Target, an EthD family reductase from Halobacteria: MTKLAITLRRREGTSFEEFREYYREEHAPLAADLPGLERYAVSFPSDPESASYDALAELYFPDGETMAAAFDSDLGREVTTDAETFADMDAAERVVLEEDVVVD

Starting minibinder: SELRDEAFRIFRENKGKPFTEEQIELVIEFLRNYFRKRPFFKDFSEEEVDEEGRELIEAVEKGDEDKLREIQAKLGPFSPALMYRVRKILRQ

Folding the sequences together gives this model.
């Protein structure tokens, strides 16, 4: 199981409420259709003013090859382009992880 | 939102057939509200939104998926997420 974690910040000139609403209503449903995606969650800070980022995206794929193919697909490119319209992608941090579950 | 839900219902009901004038007005109102509610699209005037909106409506009336892809490829006022949702409706 391969996990992708992305921290995201809103674009300059966007309120946290505007960012969260767009993410929930428009972006997440688009990304949810990525081929091979098995699990997907988006989390928002409880206190946005003190947080170092505005959202955490967590995406789970069977393996790294499936993940790469998803983002190389037409829909994967659309997801990336859509993110650029509402998030500061220069500030985004992406990491590919192998998750160990300690307590379930 | 009620306006968003009504706009997408109109898209579903009129795929492949003409919108009424009232339906066009409601869809254009939705698209303007979408633009206004999403300030990160601030580089487009309401006139540009209206013009692109009428192209979108025409594409839905004709069931023209190629035209929808052209509209999306222009990098106009409508986000990939919005355009994807419209294309998905045409396939239902």
């Amino acid at each position: 199981m391969t996990k992708l974690a992305i921290t995201l910040r809103r674009r300059e000139g966007t309120s946290f409420e505007e960012f969260r609403e767009y993410y929930r209503e428009e972006h997440a449903p688009l990304a949810a259709d990525l081929p091979g995606l098995e699990r997907y969650a988006v989390s928002f800070p409880s206190d946005p003013e003190s947080a170092s980022y505005d959202a955490l995206a967590e995406l789970y794929f069977p393996d790294g090859e499936t993940m790469a193919a998803a983002f190389d697909s037409d829909l994967g490119r659309e997801v990336t382009t859509d993110a650029e319209t509402f998030a500061d992608m220069d500030a985004a941090e992406r990491v590919v992880l192998e998750e160990d579950v300690v307590v379930d | 939102s009620e306006l968003r839900d009504e706009a997408f219902r109109i898209f579903r009901e009129n795929k492949g057939k003409p919108f009424t004038e009232e339906q066009i007005e409601l869809v254009i109102e939705f698209l303007r509200n979408y633009f206004r509610k999403r300030p990160f699209f601030k580089d487009f005037s309401e006139e540009e939104v209206d013009e692109e909106g009428r192209e979108l409506i025409e594409a839905v009336e004709k069931g023209d998926e190629d035209k929808l892809r052209e509209i999306q490829a222009k990098l106009g006022p409508f986000s990939p997420a919005l355009m994807y949702r419209v294309r998905k409706i045409l396939r239902q």

All structures and outcomes described here were predicted by computation, not measured in an experiment.

In the first round, P80H greatly weakened predicted binding relative to the starting design. The proline, at the start of binder helix 5, had rested against target T81 and D82, whereas the histidine variant could not be placed reliably. The larger ring may have fitted poorly so close to the target helix.

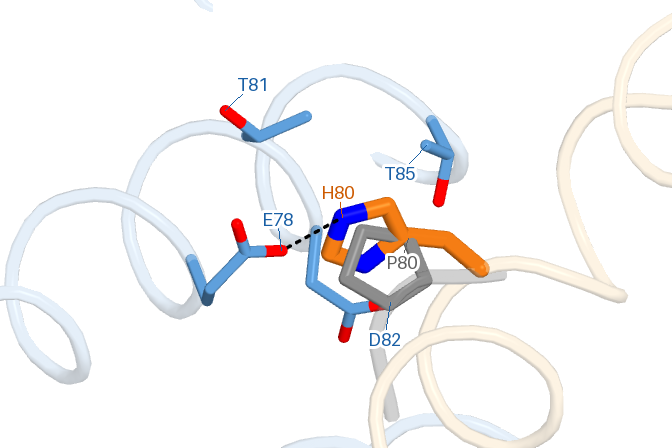
P80H near target E78, T81, D82 and T85, with the old side chain in gray, the new one in orange and target residues in blue. The close-ups each come from a single predicted structure, whose polar contacts are dashed; a bond that most other predictions lack is treated as absent in the text.

With Y84K, modelled binding suffered severely. The tyrosine in helix 5 had lain against target L30, D33 and L75 and hydrogen-bonded to D33. Lysine left the binding mode uncertain, suggesting that a charge complementary to D33 could not replace a ring covering the leucines.

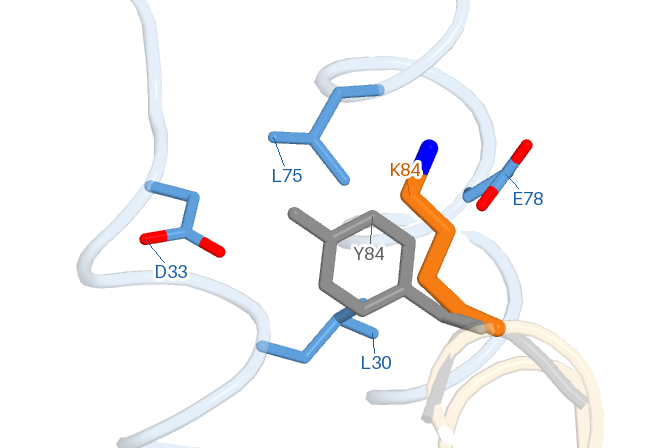
Y84K near target L30, D33, L75 and E78.

The S79L/Y84H variant was assessed next, and its predicted binding was far weaker than that of the running best. Binder H84 kept the tyrosine's contacts, but loop residue 79 lost its hydrogen bond and packing with target Y22. The backbone hydrogen bond from binder A81 to target D82 also disappeared. Neither edit could be blamed alone.

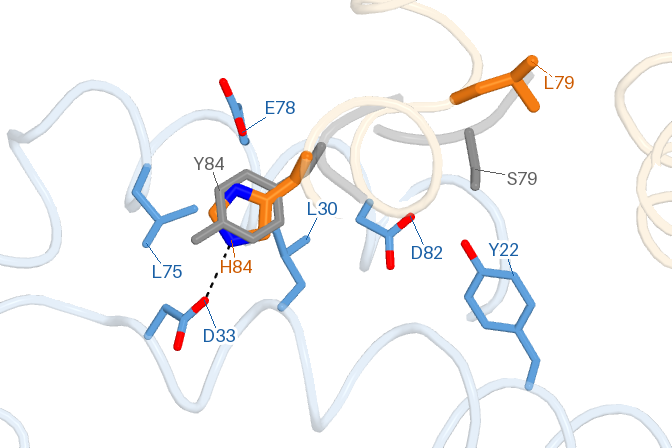
S79L/Y84H near target Y22, L30, D33, L75 and D82.

For the Y34L variant, computed affinity declined. Leucine in helix 2 preserved the tyrosine's contact with target E26 and also reached Y22, while binder S1 and R4 gained contacts around target E25 and E26. These additions did not explain the decline.

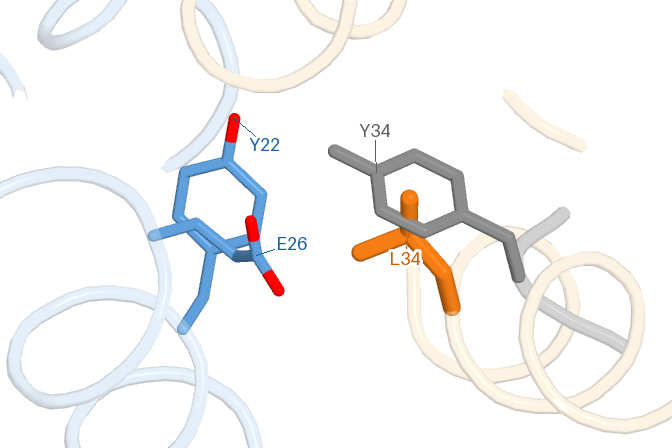
Y34L near target Y22 and E26.

F40V had little effect on predicted binding and was not kept. The loop phenylalanine had leaned on target T85 and F86, whereas valine only grazed R11 and T85. The ring's packing apparently contributed little in this background.

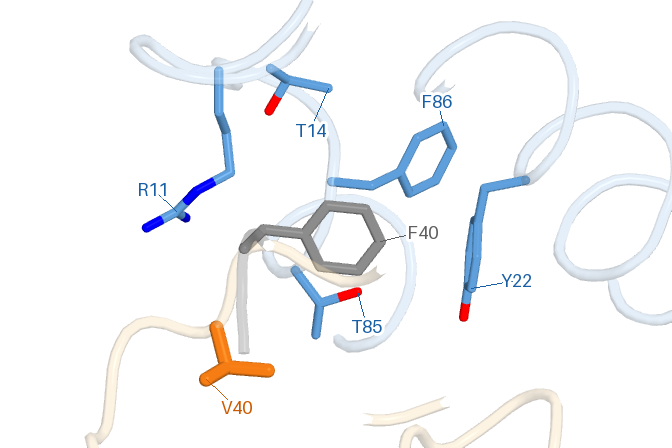
F40V near target R11, T85 and F86.

As for R87M, modelled binding suffered greatly. The arginine in helix 5 had formed a salt bridge with target E78, and no dependable placement emerged with methionine. A long but neutral side chain seemed insufficient opposite this carboxylate.

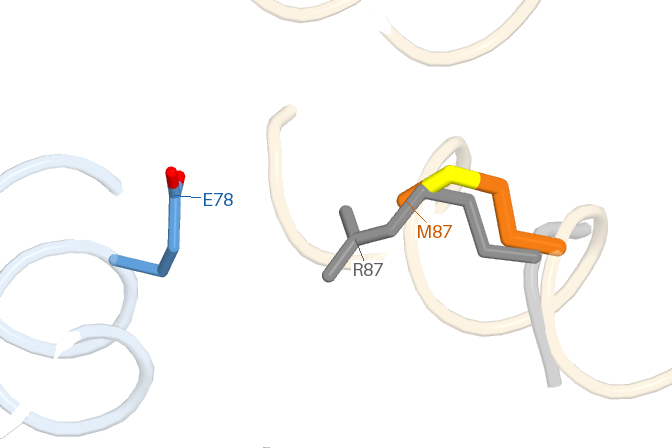
R87M near target E78.

The next round assessed K37L, whose predicted binding was weaker than that of the running best. The lysine in helix 2 had paired with target E21, while leucine merely brushed E18. Loss of the salt bridge on this acidic surface was the likely cost.

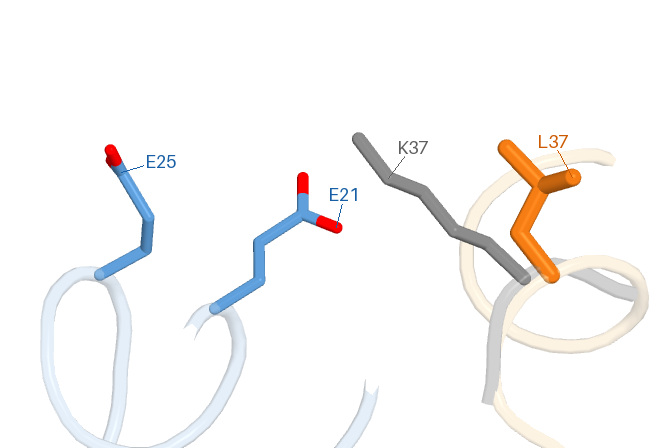
K37L near target E21 and E25.

For the P80G variant, computed affinity fell sharply. The proline's packing against target T81 and D82 gave way to an ill-defined complex. Since both histidine and glycine fared poorly, the position probably benefited from a compact ring that also stiffened the start of the helix.

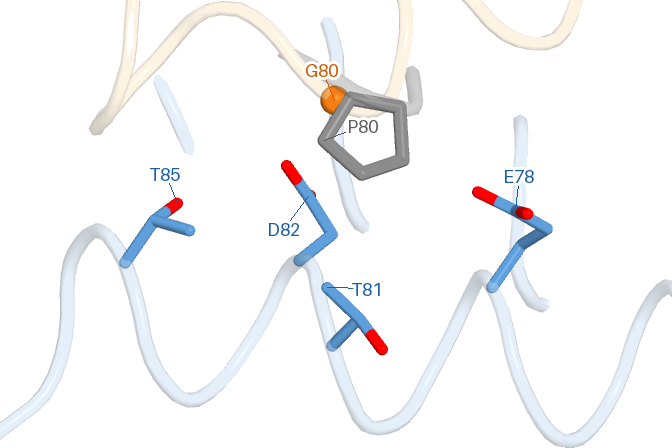
P80G near target E78, T81, D82 and T85.

Y84L greatly weakened predicted binding. Leucine retained hydrophobic character but could not reproduce the tyrosine's hydrogen bond to target D33, and the binder was not positioned with confidence. Together with Y84K, this suggested that the target patch of L30, D33 and L75 preferred a flat ring bearing a polar group.

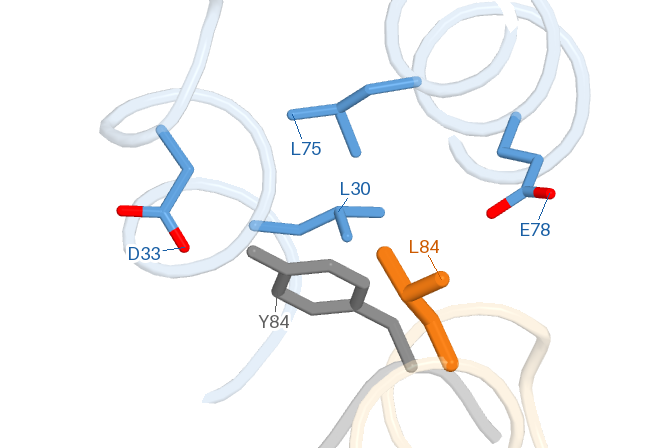
Y84L near target L30, D33, L75 and E78.

With R38F, modelled binding improved, and this variant replaced the starting design as the running best. The loop arginine had contacted target Y22, whereas phenylalanine lay across E21, Y22 and E26. Nearby, binder F40 traded target T85 for T14 and E18. An aromatic ring plausibly suited the surface formed by the tyrosine and the glutamates' aliphatic stems.

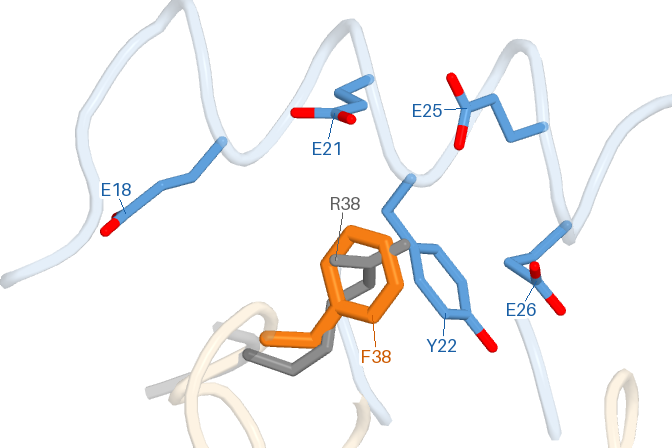
R38F near target E21, Y22 and E26.

Y34F/R87P was assessed on this new background, and its predicted binding was far weaker than that of the running best. The edits removed the groups behind a hydrogen bond to target E26 and the salt bridge to E78, and no reliable complex resulted. Proline may also have disrupted binder helix 5, although the edits were not separated.

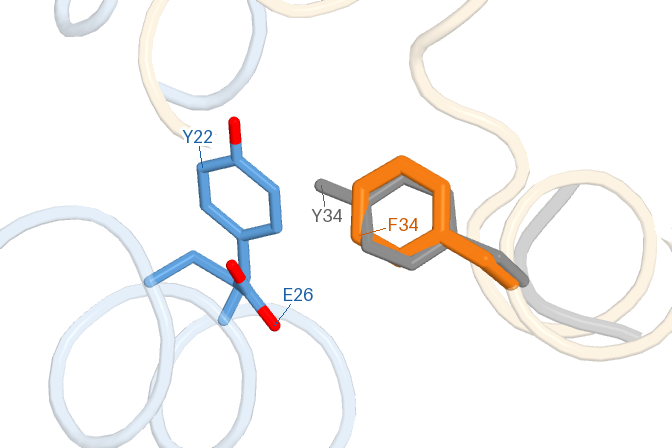
Y34F near target Y22 and E26.

For the F30Y/Y34R variant, computed affinity improved, and both helix 2 edits were carried forward. Binder R34 formed a salt bridge with target E26 in place of the tyrosine's hydrogen bond and packing. Binder Y30 lightly touched the same glutamate, where F30 had made no steady contact. Binder P39 and F40 gained contacts with target T14 and T85, respectively, while binder F38 and S79 lost some packing. Charge pairing was a plausible source of the gain, but neither edit was tested alone.

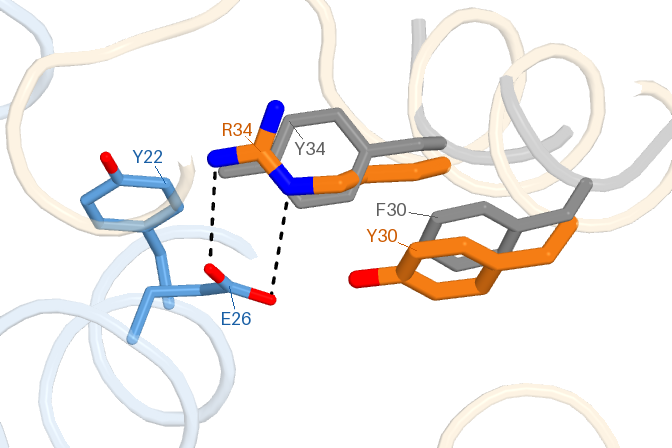
F30Y/Y34R near target Y22 and E26.

P39S improved predicted binding and joined the running best. The loop proline had rested on target T14 and E18, whereas serine hydrogen-bonded to E18 through both backbone and side chain. Proline lacks an amide hydrogen and a hydroxyl, so the new donors probably suited this carboxylate better. Binder R4 also gained a salt bridge to target E25, and binder F38 reached target E18, although binder R85 lost its pairing with target E26.

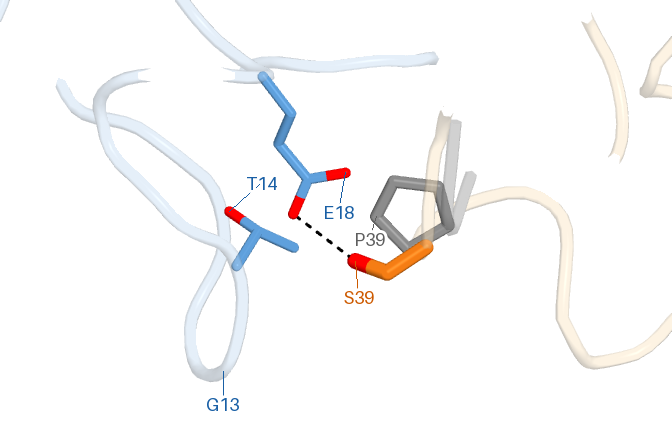
P39S near target G13, T14 and E18.

In the case of F40L, modelled binding suffered heavily. By this stage the loop phenylalanine touched target E18, Y22, T85 and F86. Leucine kept Y22 and T85 and made a backbone hydrogen bond to E18, but no longer reached F86. Binder F41 lost target T85, and binder R69 and P80 lost target E78, suggesting a disturbance beyond the loop.

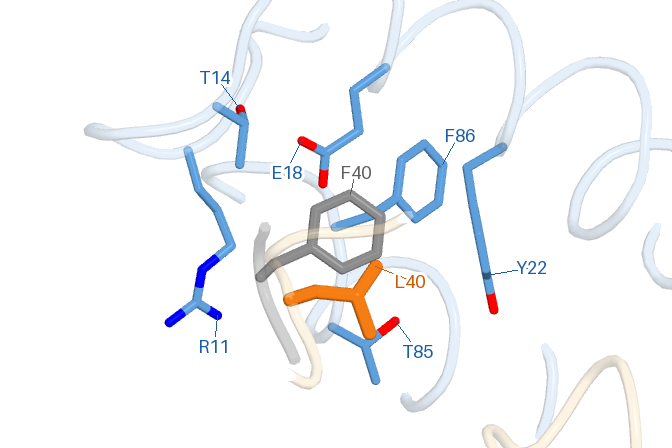
F40L near target E18, Y22, T85 and F86.

The following round assessed F38R/Y84R, whose predicted binding was far weaker than that of the running best. The edits removed the rings lying against target E18, E21 and Y22 and against L30, D33 and L75, leaving the binder's placement unresolved. This agreed with earlier signs that both sites preferred rings to positive charges, though the share of each edit was unknown.

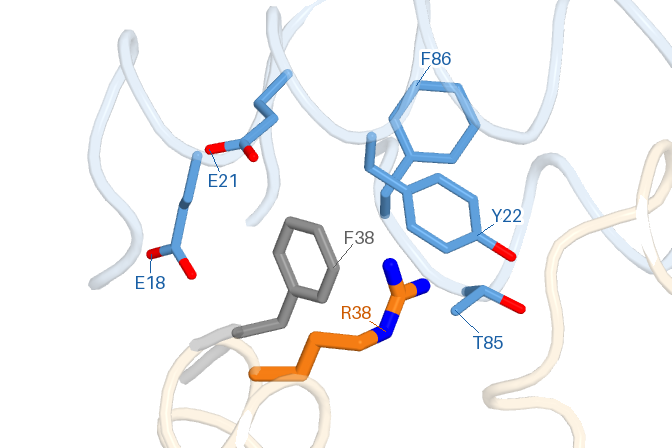
F38R, with the variant laid onto the earlier design's pose, near target E18, E21 and Y22.

For the F38K/R69Y variant, computed affinity dropped steeply. Lysine only skimmed target E18, where phenylalanine had covered E18, E21 and Y22. In binder helix 4, tyrosine exchanged a salt bridge to target E78 for a marginal contact, and binder K37 and P80 also lost packing. Either edit, or both, could have caused the drop.

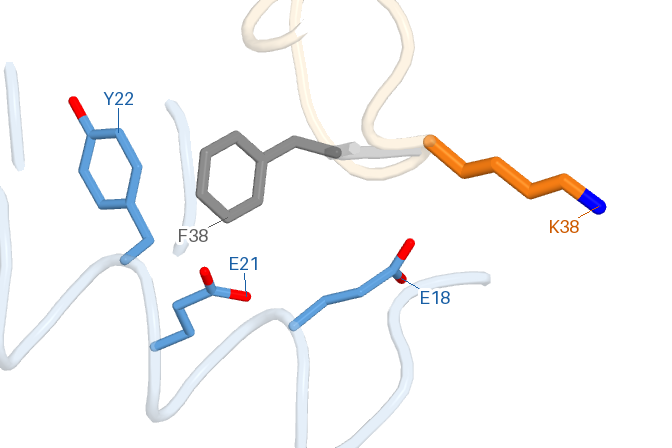
F38K near target E18, E21 and Y22.

S79Y weakened predicted binding. The loop serine had hydrogen-bonded to target Y22, while tyrosine settled against E78 instead. Despite new contacts from binder F41 and R85, the links from binder R69 to target E78 and from binder A81 to target D82 were lost. The latter had also vanished with S79L/Y84H, hinting that bulk at position 79 displaced the start of helix 5.

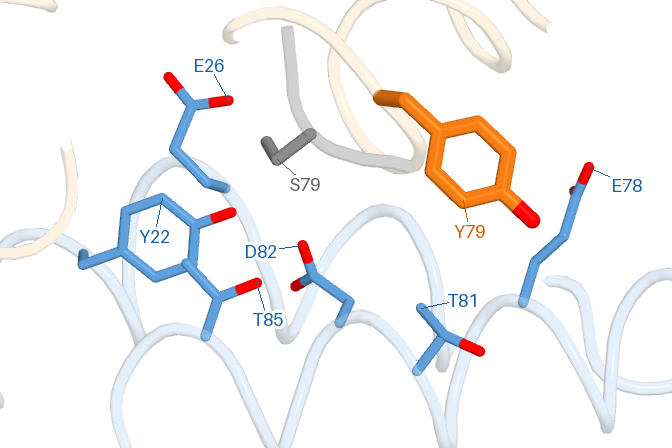
S79Y near target Y22, E26, E78 and D82.

With F40D, modelled binding suffered greatly. Aspartate lay against target R11 and T85, giving up the ring's contacts with E18, Y22 and F86. Binder S39 lost its hydrogen bonds to target E18, and binder R69 its salt bridge, although binder R4 gained one with target E26. Repulsion between the new carboxylate and target E18 may have shifted the loop.

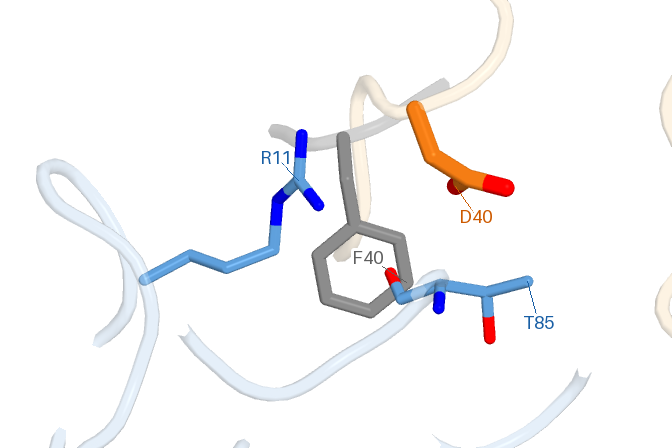
F40D, with the old binder laid onto the new pose, near target R11 and T85.

The F40S variant was then assessed, and its predicted binding was weaker than that of the running best. Serine replaced the ring's packing with a hydrogen bond to the backbone of target T85, and binder R69 and P80 again lost target E78. The contacts did not clearly explain why serine cost less than leucine. Valine had been tolerated earlier, so the ring may have become important only as its surroundings changed.

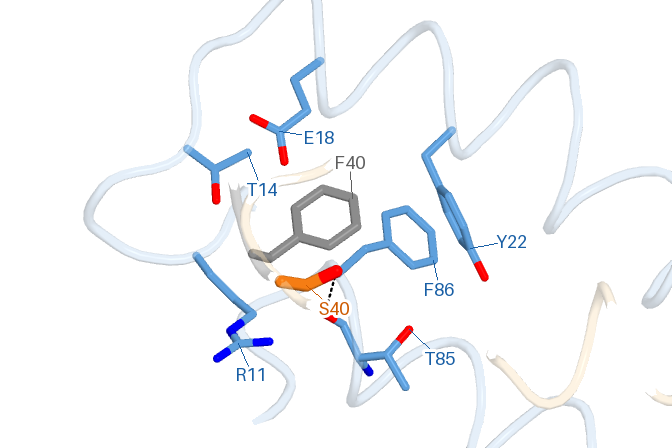
F40S near target E18, Y22, T85 and F86.

The best design overall carried F30Y/Y34R/R38F/P39S. It was predicted to bind far better than the starting design, and its interface was modelled with confidence.

Final sequence: SELRDEAFRIFRENKGKPFTEEQIELVIEYLRNRFRKFSFFKDFSEEEVDEEGRELIEAVEKGDEDKLREIQAKLGPFSPALMYRVRKILRQ

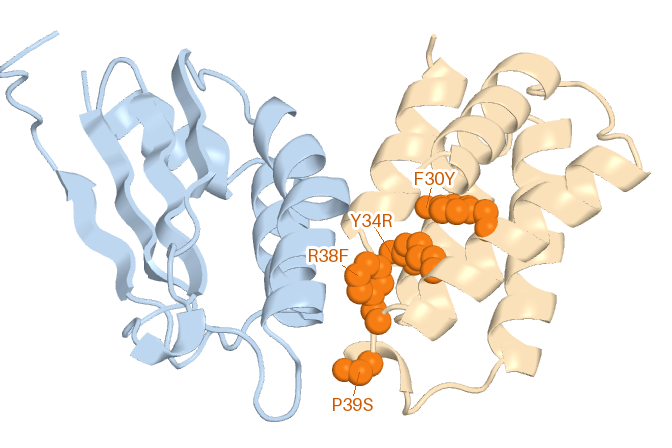
The whole final complex, with the target in pale blue, the binder in pale orange and side chains that differ from the start as orange spheres.

Taken together, the predictions favored a binder that met this acidic, helical surface with positive charges while covering its nonpolar patches with rings. Binder R4, R34, K37 and K88 paired with target E25, E26, E21 and D33, respectively, and binder R69 and R87 with target E78. Single edits supported the value of the charges at positions 37 and 87. In the binder loop, the preferred residues were an aromatic at 38 over target Y22, a small hydrogen-bond donor at 39 facing target E18 and, in that setting, phenylalanine at 40 reaching target T85 and F86. Around helix 5, they were a small polar serine at 79, proline at 80 against target T81 and D82, and tyrosine at 84 across target L30, D33 and L75.

The predictions disfavored bulk at binder position 79, replacement of P80, neutral side chains at 37 or 87, and leucine, aspartate or serine at 40 in the final loop. Despite the target's acidity, they also argued against exchanging the rings at 38 and 84 for lysine or arginine.